# Matching a Mixed Surface: A Minibinder on a Helical DUF1127 Protein

The target is a DUF1127 domain-containing protein from Hyphomicrobiales, and the binder is a minibinder of 87 residues. The target site poses a mixed chemical problem. Leu37, Leu40, Leu44, Ile48 and Leu69 offer greasy surface that should be covered by nonpolar side chains. Among them sit charged residues, Arg36, Asp41, Asp47 and Glu72, which lose water on burial and need compensation. A binder must serve both kinds of neighbor at once.

Target sequence: MRDYALHRAEASEATGSLALLWTVIRNWRARRAVARLDALDDFLLHDIGVTRTEVRWAAGLPLTVNAALELEEQATRRRRRGQ

Starting binder sequence: MSKILKLLMEVLIGYAKDKKKMKKYVKKVLKTLGFTGEEYKKEMIKMAEEIGKKVLKEGKPSEEILEKYARELFREFFKFILRKAAQ

Predicted structure:
């Protein structure tokens, strides 16, 4: 049995698990930040360029994506359509 | 008028008169929005100083002008929130 190869595999697996955990935490924090925008009144949401529908949609996105990035992309697409 | 905008106007008034008062209102804004980490406080203070300089160039700004700059401060802080959340 190659102890070196097994040791490397264990270290690589642990590193990958930490990266996955970090990604989930980052995306959870992003989703939570987006969800907090729902507490703003409609005129403030309009002032920052997003709609309540977009905020609620992004706040429900899975932890496989970054809800803050998705919100900004959706709001940008909507504003470009309204040109 | 929104409670948040009123507090942001007080932040800008505090920049012109009393930095302790400015920081007090920054803390109130951040507590109301739910972003209470030290990084959020430092960034809002930085932006308030930058925008506060614009307010001082107005001389004695009307309430309408103060509201305009308070909205600018809110928009800049929201941009920071999204950038940080995207990291």
């Amino acid at each position: 049995m190659r102890d070196y190869a097994l040791h490397r595999a264990e270290a690589s697996e642990a590193t990958g698990s930490l990266a996955l955990l970090w990604t989930v935490i980052r995306n959870w924090r992003a989703r939570r930040a987006v969800a907090r925008l729902d507490a703003l009144d409609d005129f403030l949401l309009h002032d920052i360029g997003v709609t309540r529908t977009e905020v609620r949609w992004a706040a429900g996105l899975p932890l496989t994506v970054n809800a803050a990035l998705e919100l900004e992309e959706q709001a940008t697409r909507r504003r470009r359509r309204g040109q | 008028m929104s409670k948040i905008l009123k507090l942001l106007m007080e932040v800008l008034i505090g920049y012109a008169k009393d930095k302790k008062k400015m920081k007090k209102y920054v803390k109130k804004v951040l507590k109301t929005l739910g972003f209470t980490g030290e990084e959020y406080k430092k960034e809002m203070i930085k932006m308030a100083e930058e925008i506060g300089k614009k307010v001082l160039k107005e001389g004695k700004p009307s309430e309408e002008i103060l509201e305009k700059y308070a909205r600018e401060l809110f928009r800049e802080f929201f941009k920071f929130i999204l950038r940080k959340a995207a990291q």

The structures and the outcomes given here are all computed; they are plausible, but no experiment has checked them.

In the starting model, the binder's helix 4 carries much of the contact. Its Phe74 and Phe78 cover target leucines and Ile48, while Arg71 and Arg75 form salt bridges with target Asp47. Near the end of the helix, Leu82, Ala85 and Ala86 meet the target around Ala30, Ala68 and Leu69. A binder loop adds Gly34 and Phe35 beside target Arg36, and Ser2 and Leu5 lie near target Leu44. Each trial changes one or two binder residues and is compared with the baseline, the best design so far.

## The Loop Beside Ala33 and Arg36

Trial 1 makes the substitutions Phe35Tyr/Leu56Ile. Phe35, in the loop, packs against target Ala33 and Arg36. Leu56, in helix 3, has no steady contact with the target.

The modelled interface improves, and the pair enters the baseline. Tyr35 keeps the packing of Phe35 and adds a hydrogen bond to the backbone of target Ala33, while Arg71 gains contact with target Phe43. A likely reason is that tyrosine retains the aromatic ring and adds a polar hydroxyl, though Leu56Ile was changed alongside it and may share the credit.

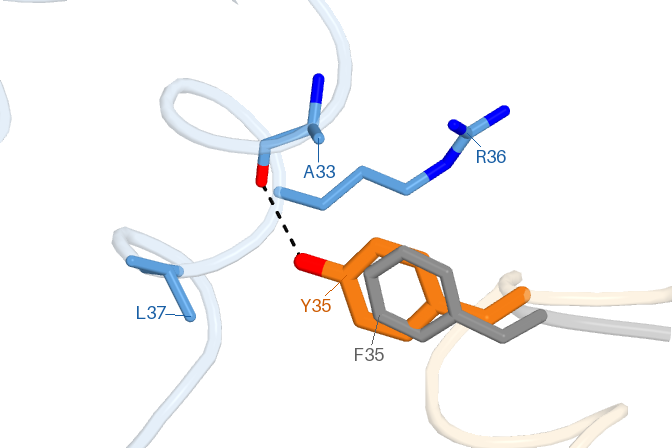
Close-up of Phe35Tyr, with the old side chain in gray, the new one in orange and target residues Ala33, Arg36 and Leu37 in blue. These views use one predicted model apiece and draw its polar contacts as dashes; the discussion ignores those that don't recur across predictions.

## The End of Helix 4

Trial 2 tests Leu82Ile. Leu82 packs against target Ala68 near the end of helix 4, and isoleucine is equally nonpolar and the same size, but branched differently.

This substitution is predicted to boost binding, so Ile82 joins the baseline. The new side chain still covers Ala68 and now also touches target Glu72. Since size and polarity barely change, the difference in shape is the probable cause.

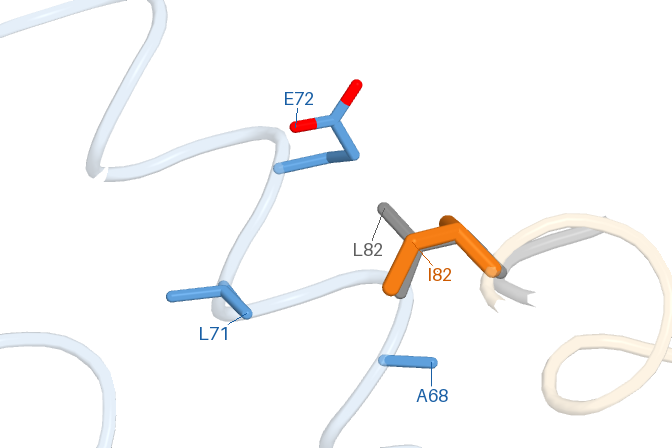
Close-up of Leu82Ile beside target residues Ala68, Leu71 and Glu72.

Trial 3 moves along the helix to Ala86Ile. Ala86 is a small residue resting on target Leu69.

The modelled interaction gets stronger, and Ile86 is carried forward. It packs on both Ala68 and Leu69, and its backbone hydrogen-bonds to target Asn66. The larger nonpolar side chain probably helps by covering more of this greasy patch.

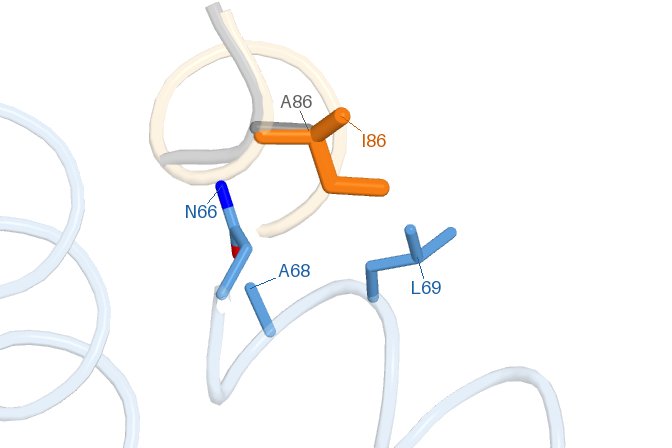
Close-up of Ala86Ile with target residues Asn66, Ala68 and Leu69.

Trial 4 combines Ser2Gln/Ile82Val. Ser2, in the loop at the start of the binder, has only light contact with target Asp41 and Leu44. Ile82 lies against target Glu72.

The modelled interface deteriorates sharply, and the baseline keeps Ser2 and Ile82. Yet Gln2 packs on Leu44 and Val82 still touches Glu72; the one listed loss is between the binder's Leu5 and target Phe43. These contacts do not account for so large a fall, and the trial cannot say which substitution is responsible.

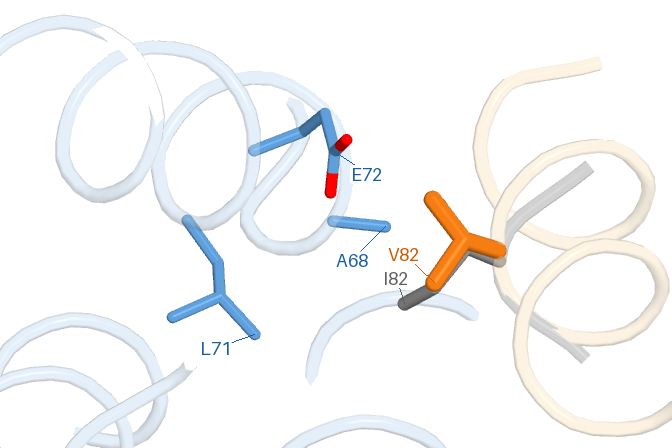
Close-up of Ile82Val with target residues Ala68, Leu71 and Glu72.

## Helix 2 and the Neighboring Loop

Trial 5 makes the single substitution Leu33Met. Leu33, in helix 2, lies at the margin of the interface, with slight contact to target Arg36 and Leu40.

Predicted binding is essentially unchanged, and Leu33 stays in the baseline. Met33 keeps a faint contact with Arg36 but not with Leu40, and Leu5 again loses Phe43. Leucine and methionine are both nonpolar and similar in size, which may be why the exchange matters so little.

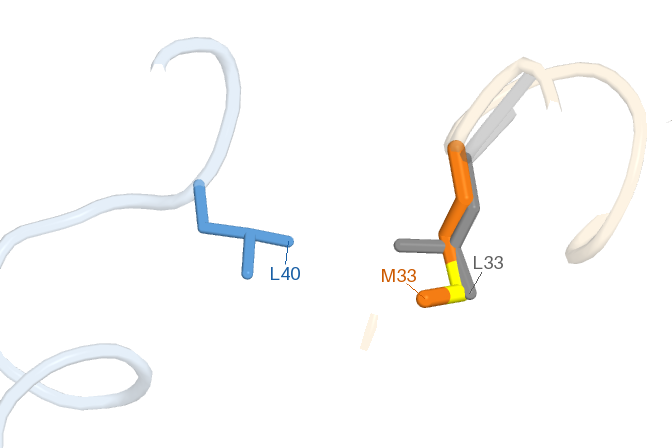
Close-up of Leu33Met near target residue Leu40.

Trial 6 pairs Gly34Asn/Arg71Pro. Gly34 makes a backbone hydrogen bond to target Arg36. Arg71, in helix 4, packs against target Phe43 and forms a salt bridge with target Asp47.

The pair is predicted to diminish binding, and the baseline does not change. Asn34 preserves the backbone hydrogen bond, whereas Pro71 retains only a trace of contact with Asp47. Loss of the positive charge opposite Asp47 is a reasonable explanation, but a contribution from Asn34 cannot be excluded.

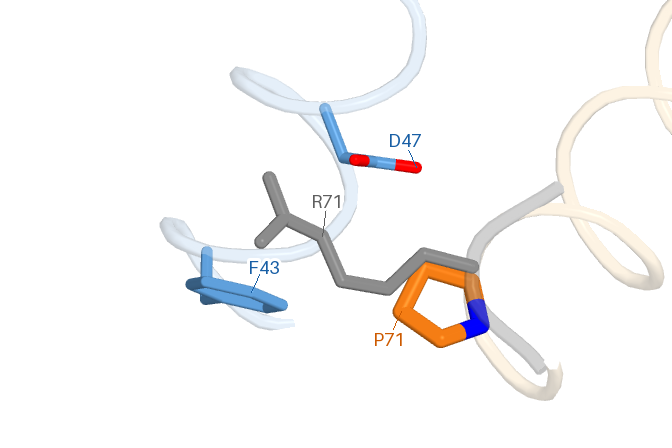
Close-up of Arg71Pro with target residues Phe43 and Asp47.

Trial 7 returns to the loop with Tyr35Phe/Lys68Arg. Tyr35 packs on target Ala33 and Arg36 and hydrogen-bonds to the backbone of Ala33. Lys68, in helix 4, has no steady target contact.

The modelled interface holds level, with no clear gain or loss, so Tyr35 and Lys68 remain. Phe35 gives up the hydrogen bond but keeps the packing, and Arg68 finds no steady partner on the target. The retained aromatic ring may be doing most of the work here, which tempers any claim for the hydroxyl.

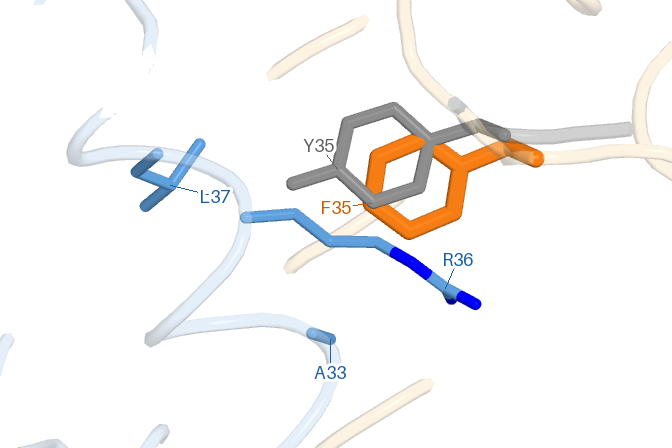
Close-up of Tyr35Phe with target residues Ala33, Arg36 and Leu37.

## The Greasy Face of Helix 4

Trial 8 examines Phe78Val. Phe78 packs against target Leu37 and Ile48 from the middle of helix 4.

The modelled interaction gets weaker, and Phe78 is kept. Val78 still meets Ile48 but no longer packs on Leu37; Tyr35 also loses its packing and hydrogen bond at Ala33. Valine is probably too small to cover the surface that phenylalanine covers.

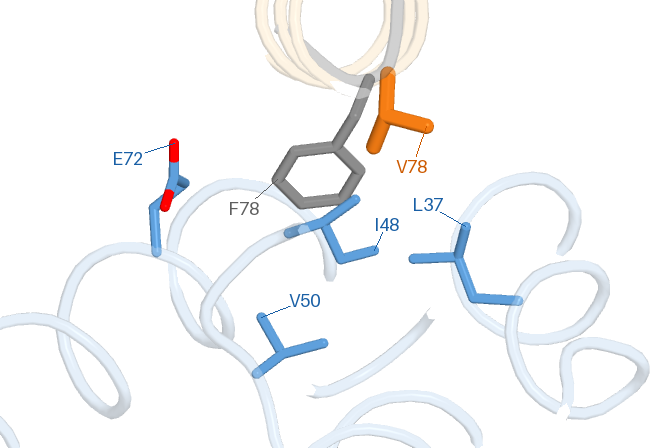
Close-up of Phe78Val with target residues Leu37, Ile48, Val50 and Glu72.

Trial 9 makes Ile65Thr/Phe74Met, both in helix 4. Ile65 has no steady target contact, while Phe74 packs on target Leu40, Leu44 and Ile48.

Here the modelled interface improves, and both substitutions enter the baseline. Met74 itself packs only on Leu40, but contacts appear elsewhere: Ser2 with Asp41, Leu33 with Leu40, and Arg75 with Ile48. Methionine is nonpolar yet lacks a bulky ring, so it may leave room for these neighbors. Thr65 still touches nothing steadily, but its share in the gain is not isolated.

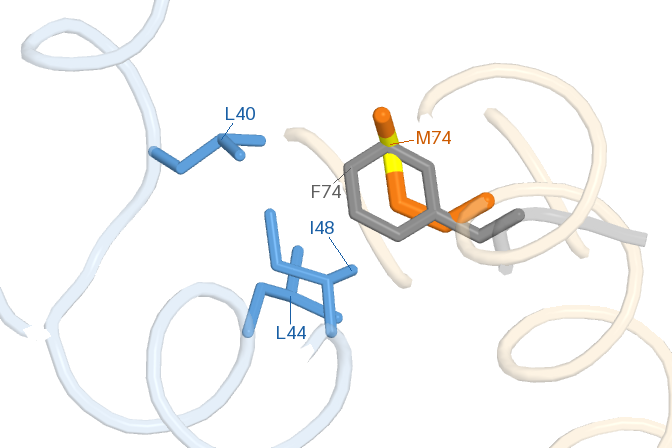
Close-up of Phe74Met with target residues Leu40, Leu44 and Ile48.

## Helix 1 and the Binder's First Loop

Trial 10 tries Ile4Phe. Ile4, in helix 1, packs on target Leu44.

The substitution is predicted to diminish binding severely, and Ile4 stays. Phe4 packs on both Leu40 and Leu44, so the listed contacts do not explain the result. The larger ring may fit poorly, but that is only an inference from its size.

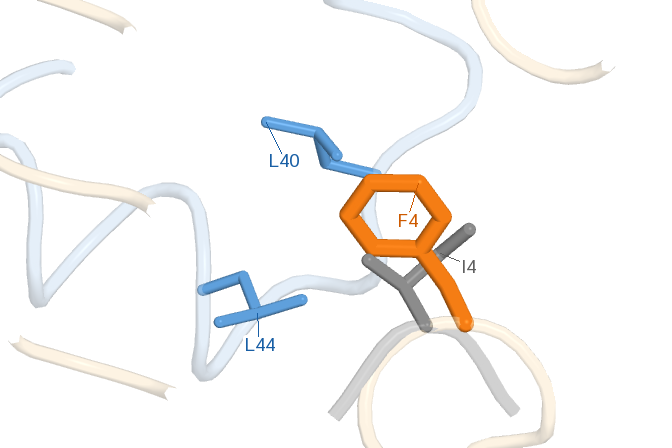
Close-up of Ile4Phe with target residues Leu40 and Leu44.

Trial 11 joins Leu33Ile/Ile81Thr. In the current baseline Leu33 packs on target Leu40, and Ile81, in helix 4, lightly touches target Ala33 and Leu37.

The modelled interaction becomes far weaker, leaving the baseline as it was. Ile33 makes a backbone hydrogen bond to Arg36 but no longer packs on Leu40, and Thr81 has no steady contact. Met74 gains Leu44 and Phe78 gains Leu40, while Ser2 loses Asp41 and Ile4 loses Leu44. Swapping nonpolar Ile81 for a polar residue may contribute, though the two substitutions cannot be separated.

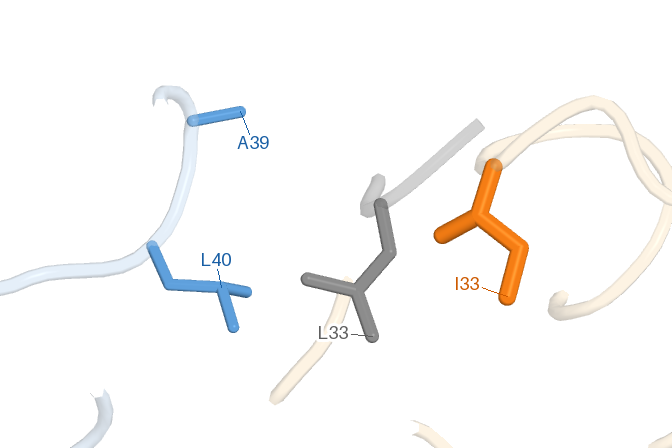
Close-up of Leu33Ile with target residues Ala39 and Leu40.

Trial 12 tests Ser2Tyr/Gln87Glu. Ser2 now packs on target Asp41 and hydrogen-bonds to it. Gln87, at the other end of the chain, sits only loosely near target Arg26.

The modelled interface deteriorates greatly, and neither substitution is adopted. Tyr2 has no steady target contact, whereas the backbone of Glu87 hydrogen-bonds to Arg26 and Met74 gains Leu44. Tyrosine's bulk may be hard to place where serine fits, but the pairing leaves the cause open.

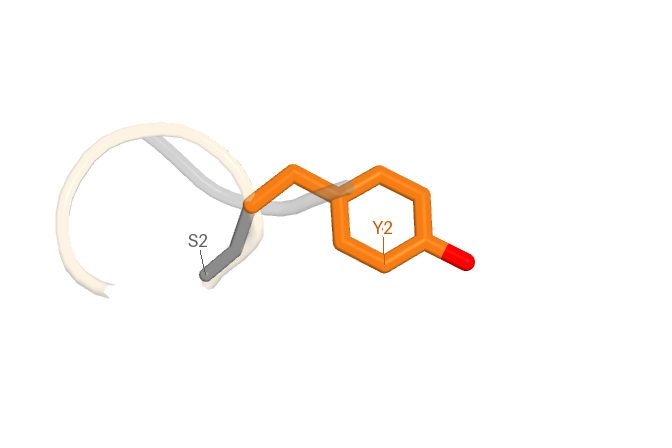
Close-up of Ser2Tyr, with the old binder laid onto the new pose; no target residue lies close enough to be drawn.

## Ala85 and the Interface Margins

Trial 13 replaces a small residue with a polar one: Ala85Asn. Ala85, in helix 4, packs on target Ala30 and makes a backbone hydrogen bond to target Asn66.

Predicted binding stays about where it was, and Ala85 is retained. Asn85 keeps both contacts, which plausibly explains the neutral result.

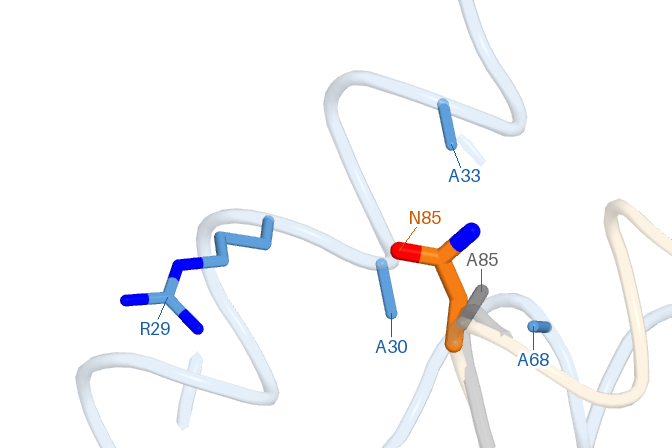
Close-up of Ala85Asn with target residues Arg29, Ala30, Ala33 and Ala68.

Trial 14 introduces two aromatic residues, Leu33Tyr/Ile81Trp. Leu33 packs on target Leu40; Ile81 makes light contact with Ala33 and Leu37.

The pair is predicted to diminish binding by a wide margin, and the baseline stands. Trp81 packs on Ala33, Val34 and Leu37, but Tyr33 only grazes Arg36 and Ala39. Ser2 loses Asp41 and Ile4 loses Leu44. The added bulk may disturb these neighbors, without showing which aromatic residue matters more.

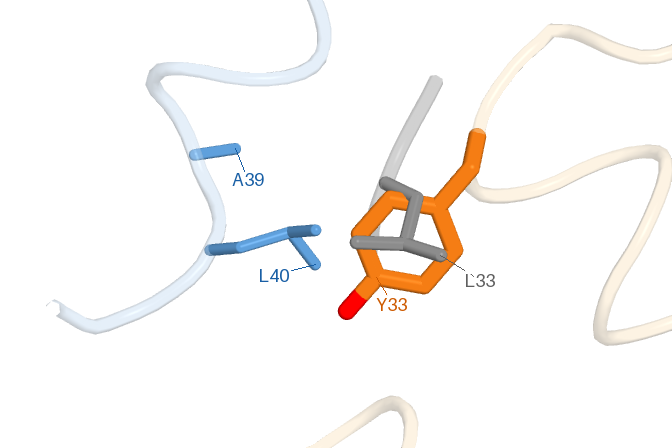
Close-up of Leu33Tyr with target residues Ala39 and Leu40.

Trial 15 makes Gly34Tyr in the loop. Gly34 contributes a backbone hydrogen bond to target Arg36.

The modelled interface deteriorates markedly, so glycine remains. Tyr34 keeps that hydrogen bond, while Ile82 loses its contact with Glu72. A large side chain where glycine has none is a likely source of trouble, although the contacts show little of it directly.

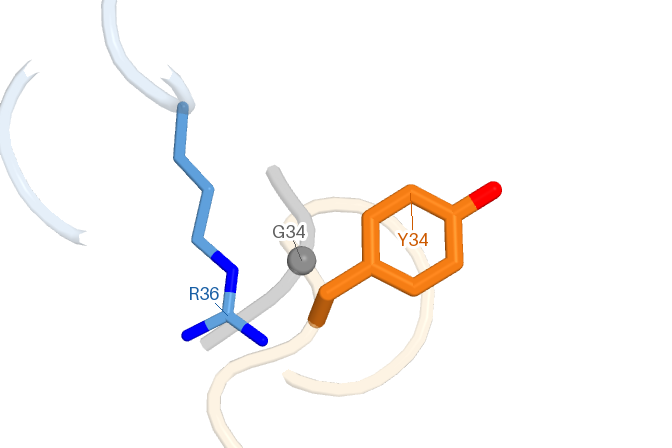
Close-up of Gly34Tyr beside target residue Arg36.

Trial 16 pairs Ser2Lys/Ile81Leu. Ser2 packs on and hydrogen-bonds to target Asp41, and Ile81 lightly touches Ala33 and Leu37.

The modelled interaction weakens severely, and the baseline is unchanged. The binder shifts on the target, and neither Lys2 nor Leu81 keeps a steady contact. Met1 reaches Leu40 and Leu44 and Met74 gains Leu44, but Ile4 loses Leu44, Leu33 loses Leu40, and Tyr35 loses its hydrogen bond to Ala33. Lysine's charge could in principle suit Asp41, yet no such contact forms; the reason for the shift is not clear.

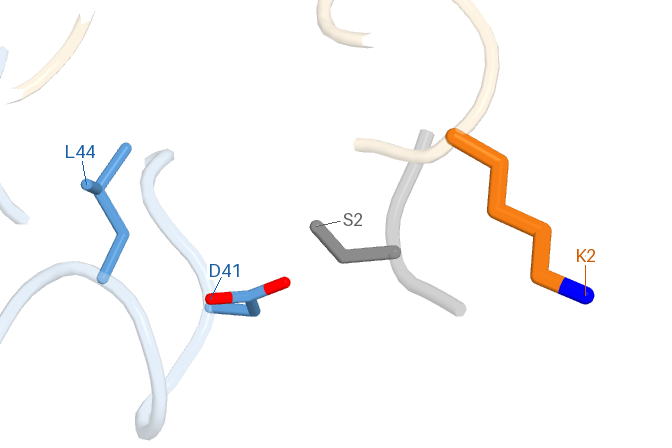
Close-up of Ser2Lys with target residues Asp41 and Leu44.

## The Assembled Interface

The best design overall is the baseline set by Ile65Thr/Phe74Met, which also carries Phe35Tyr, Leu56Ile, Leu82Ile and Ala86Ile. Its predicted binding is far better than that of the starting design.

Final binder sequence: MSKILKLLMEVLIGYAKDKKKMKKYVKKVLKTLGYTGEEYKKEMIKMAEEIGKKVIKEGKPSEETLEKYARELMREFFKFIIRKAIQ

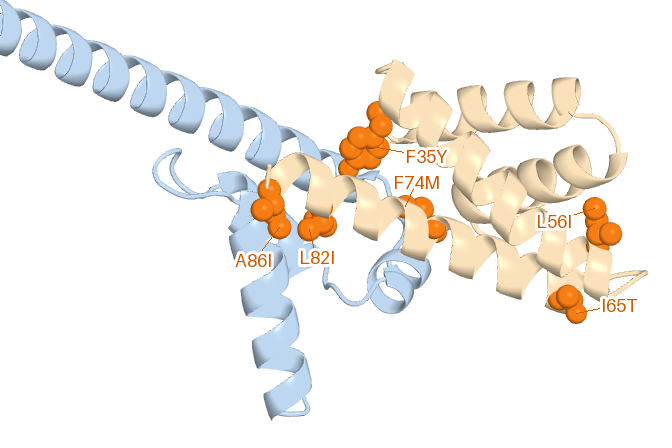
The whole final complex, with the target in pale blue, the binder in pale orange and side chains that differ from the start shown as orange spheres.

## What This Target Wants from a Binder

The predictions favor a nonpolar helix 4 whose side chains are fitted individually. Position 78 favors a large aromatic residue over valine, to cover target Leu37 and Ile48. Position 74 appears to accept methionine well, though that evidence includes Ile65Thr. Isoleucine is favored at 82 and 86, beside Ala68, Leu69 and Glu72, while Ala85 tolerates asparagine without apparent benefit.

Charge matters at target Asp47. Arg71 and Arg75 both form salt bridges there, and the model gives reason to keep them, although Arg71 was tested only together with Gly34 and Arg75 was never changed.

In the loop, an aromatic residue at 35 suits Ala33 and Arg36; whether the tyrosine hydroxyl adds much is uncertain. Glycine is the safer choice at 34, especially over tyrosine.

At the margins, the predictions favor restraint. Ile4 is preferred to phenylalanine. Ser2, Leu33 and Ile81 are best left alone unless tested singly: most changes there accompany large predicted losses, but in pairs that hide the cause, and Leu33Met alone is neutral. The broader lesson is to avoid judging a substitution by its own new contacts, because added bulk can touch more of the target and still weaken the modelled interface.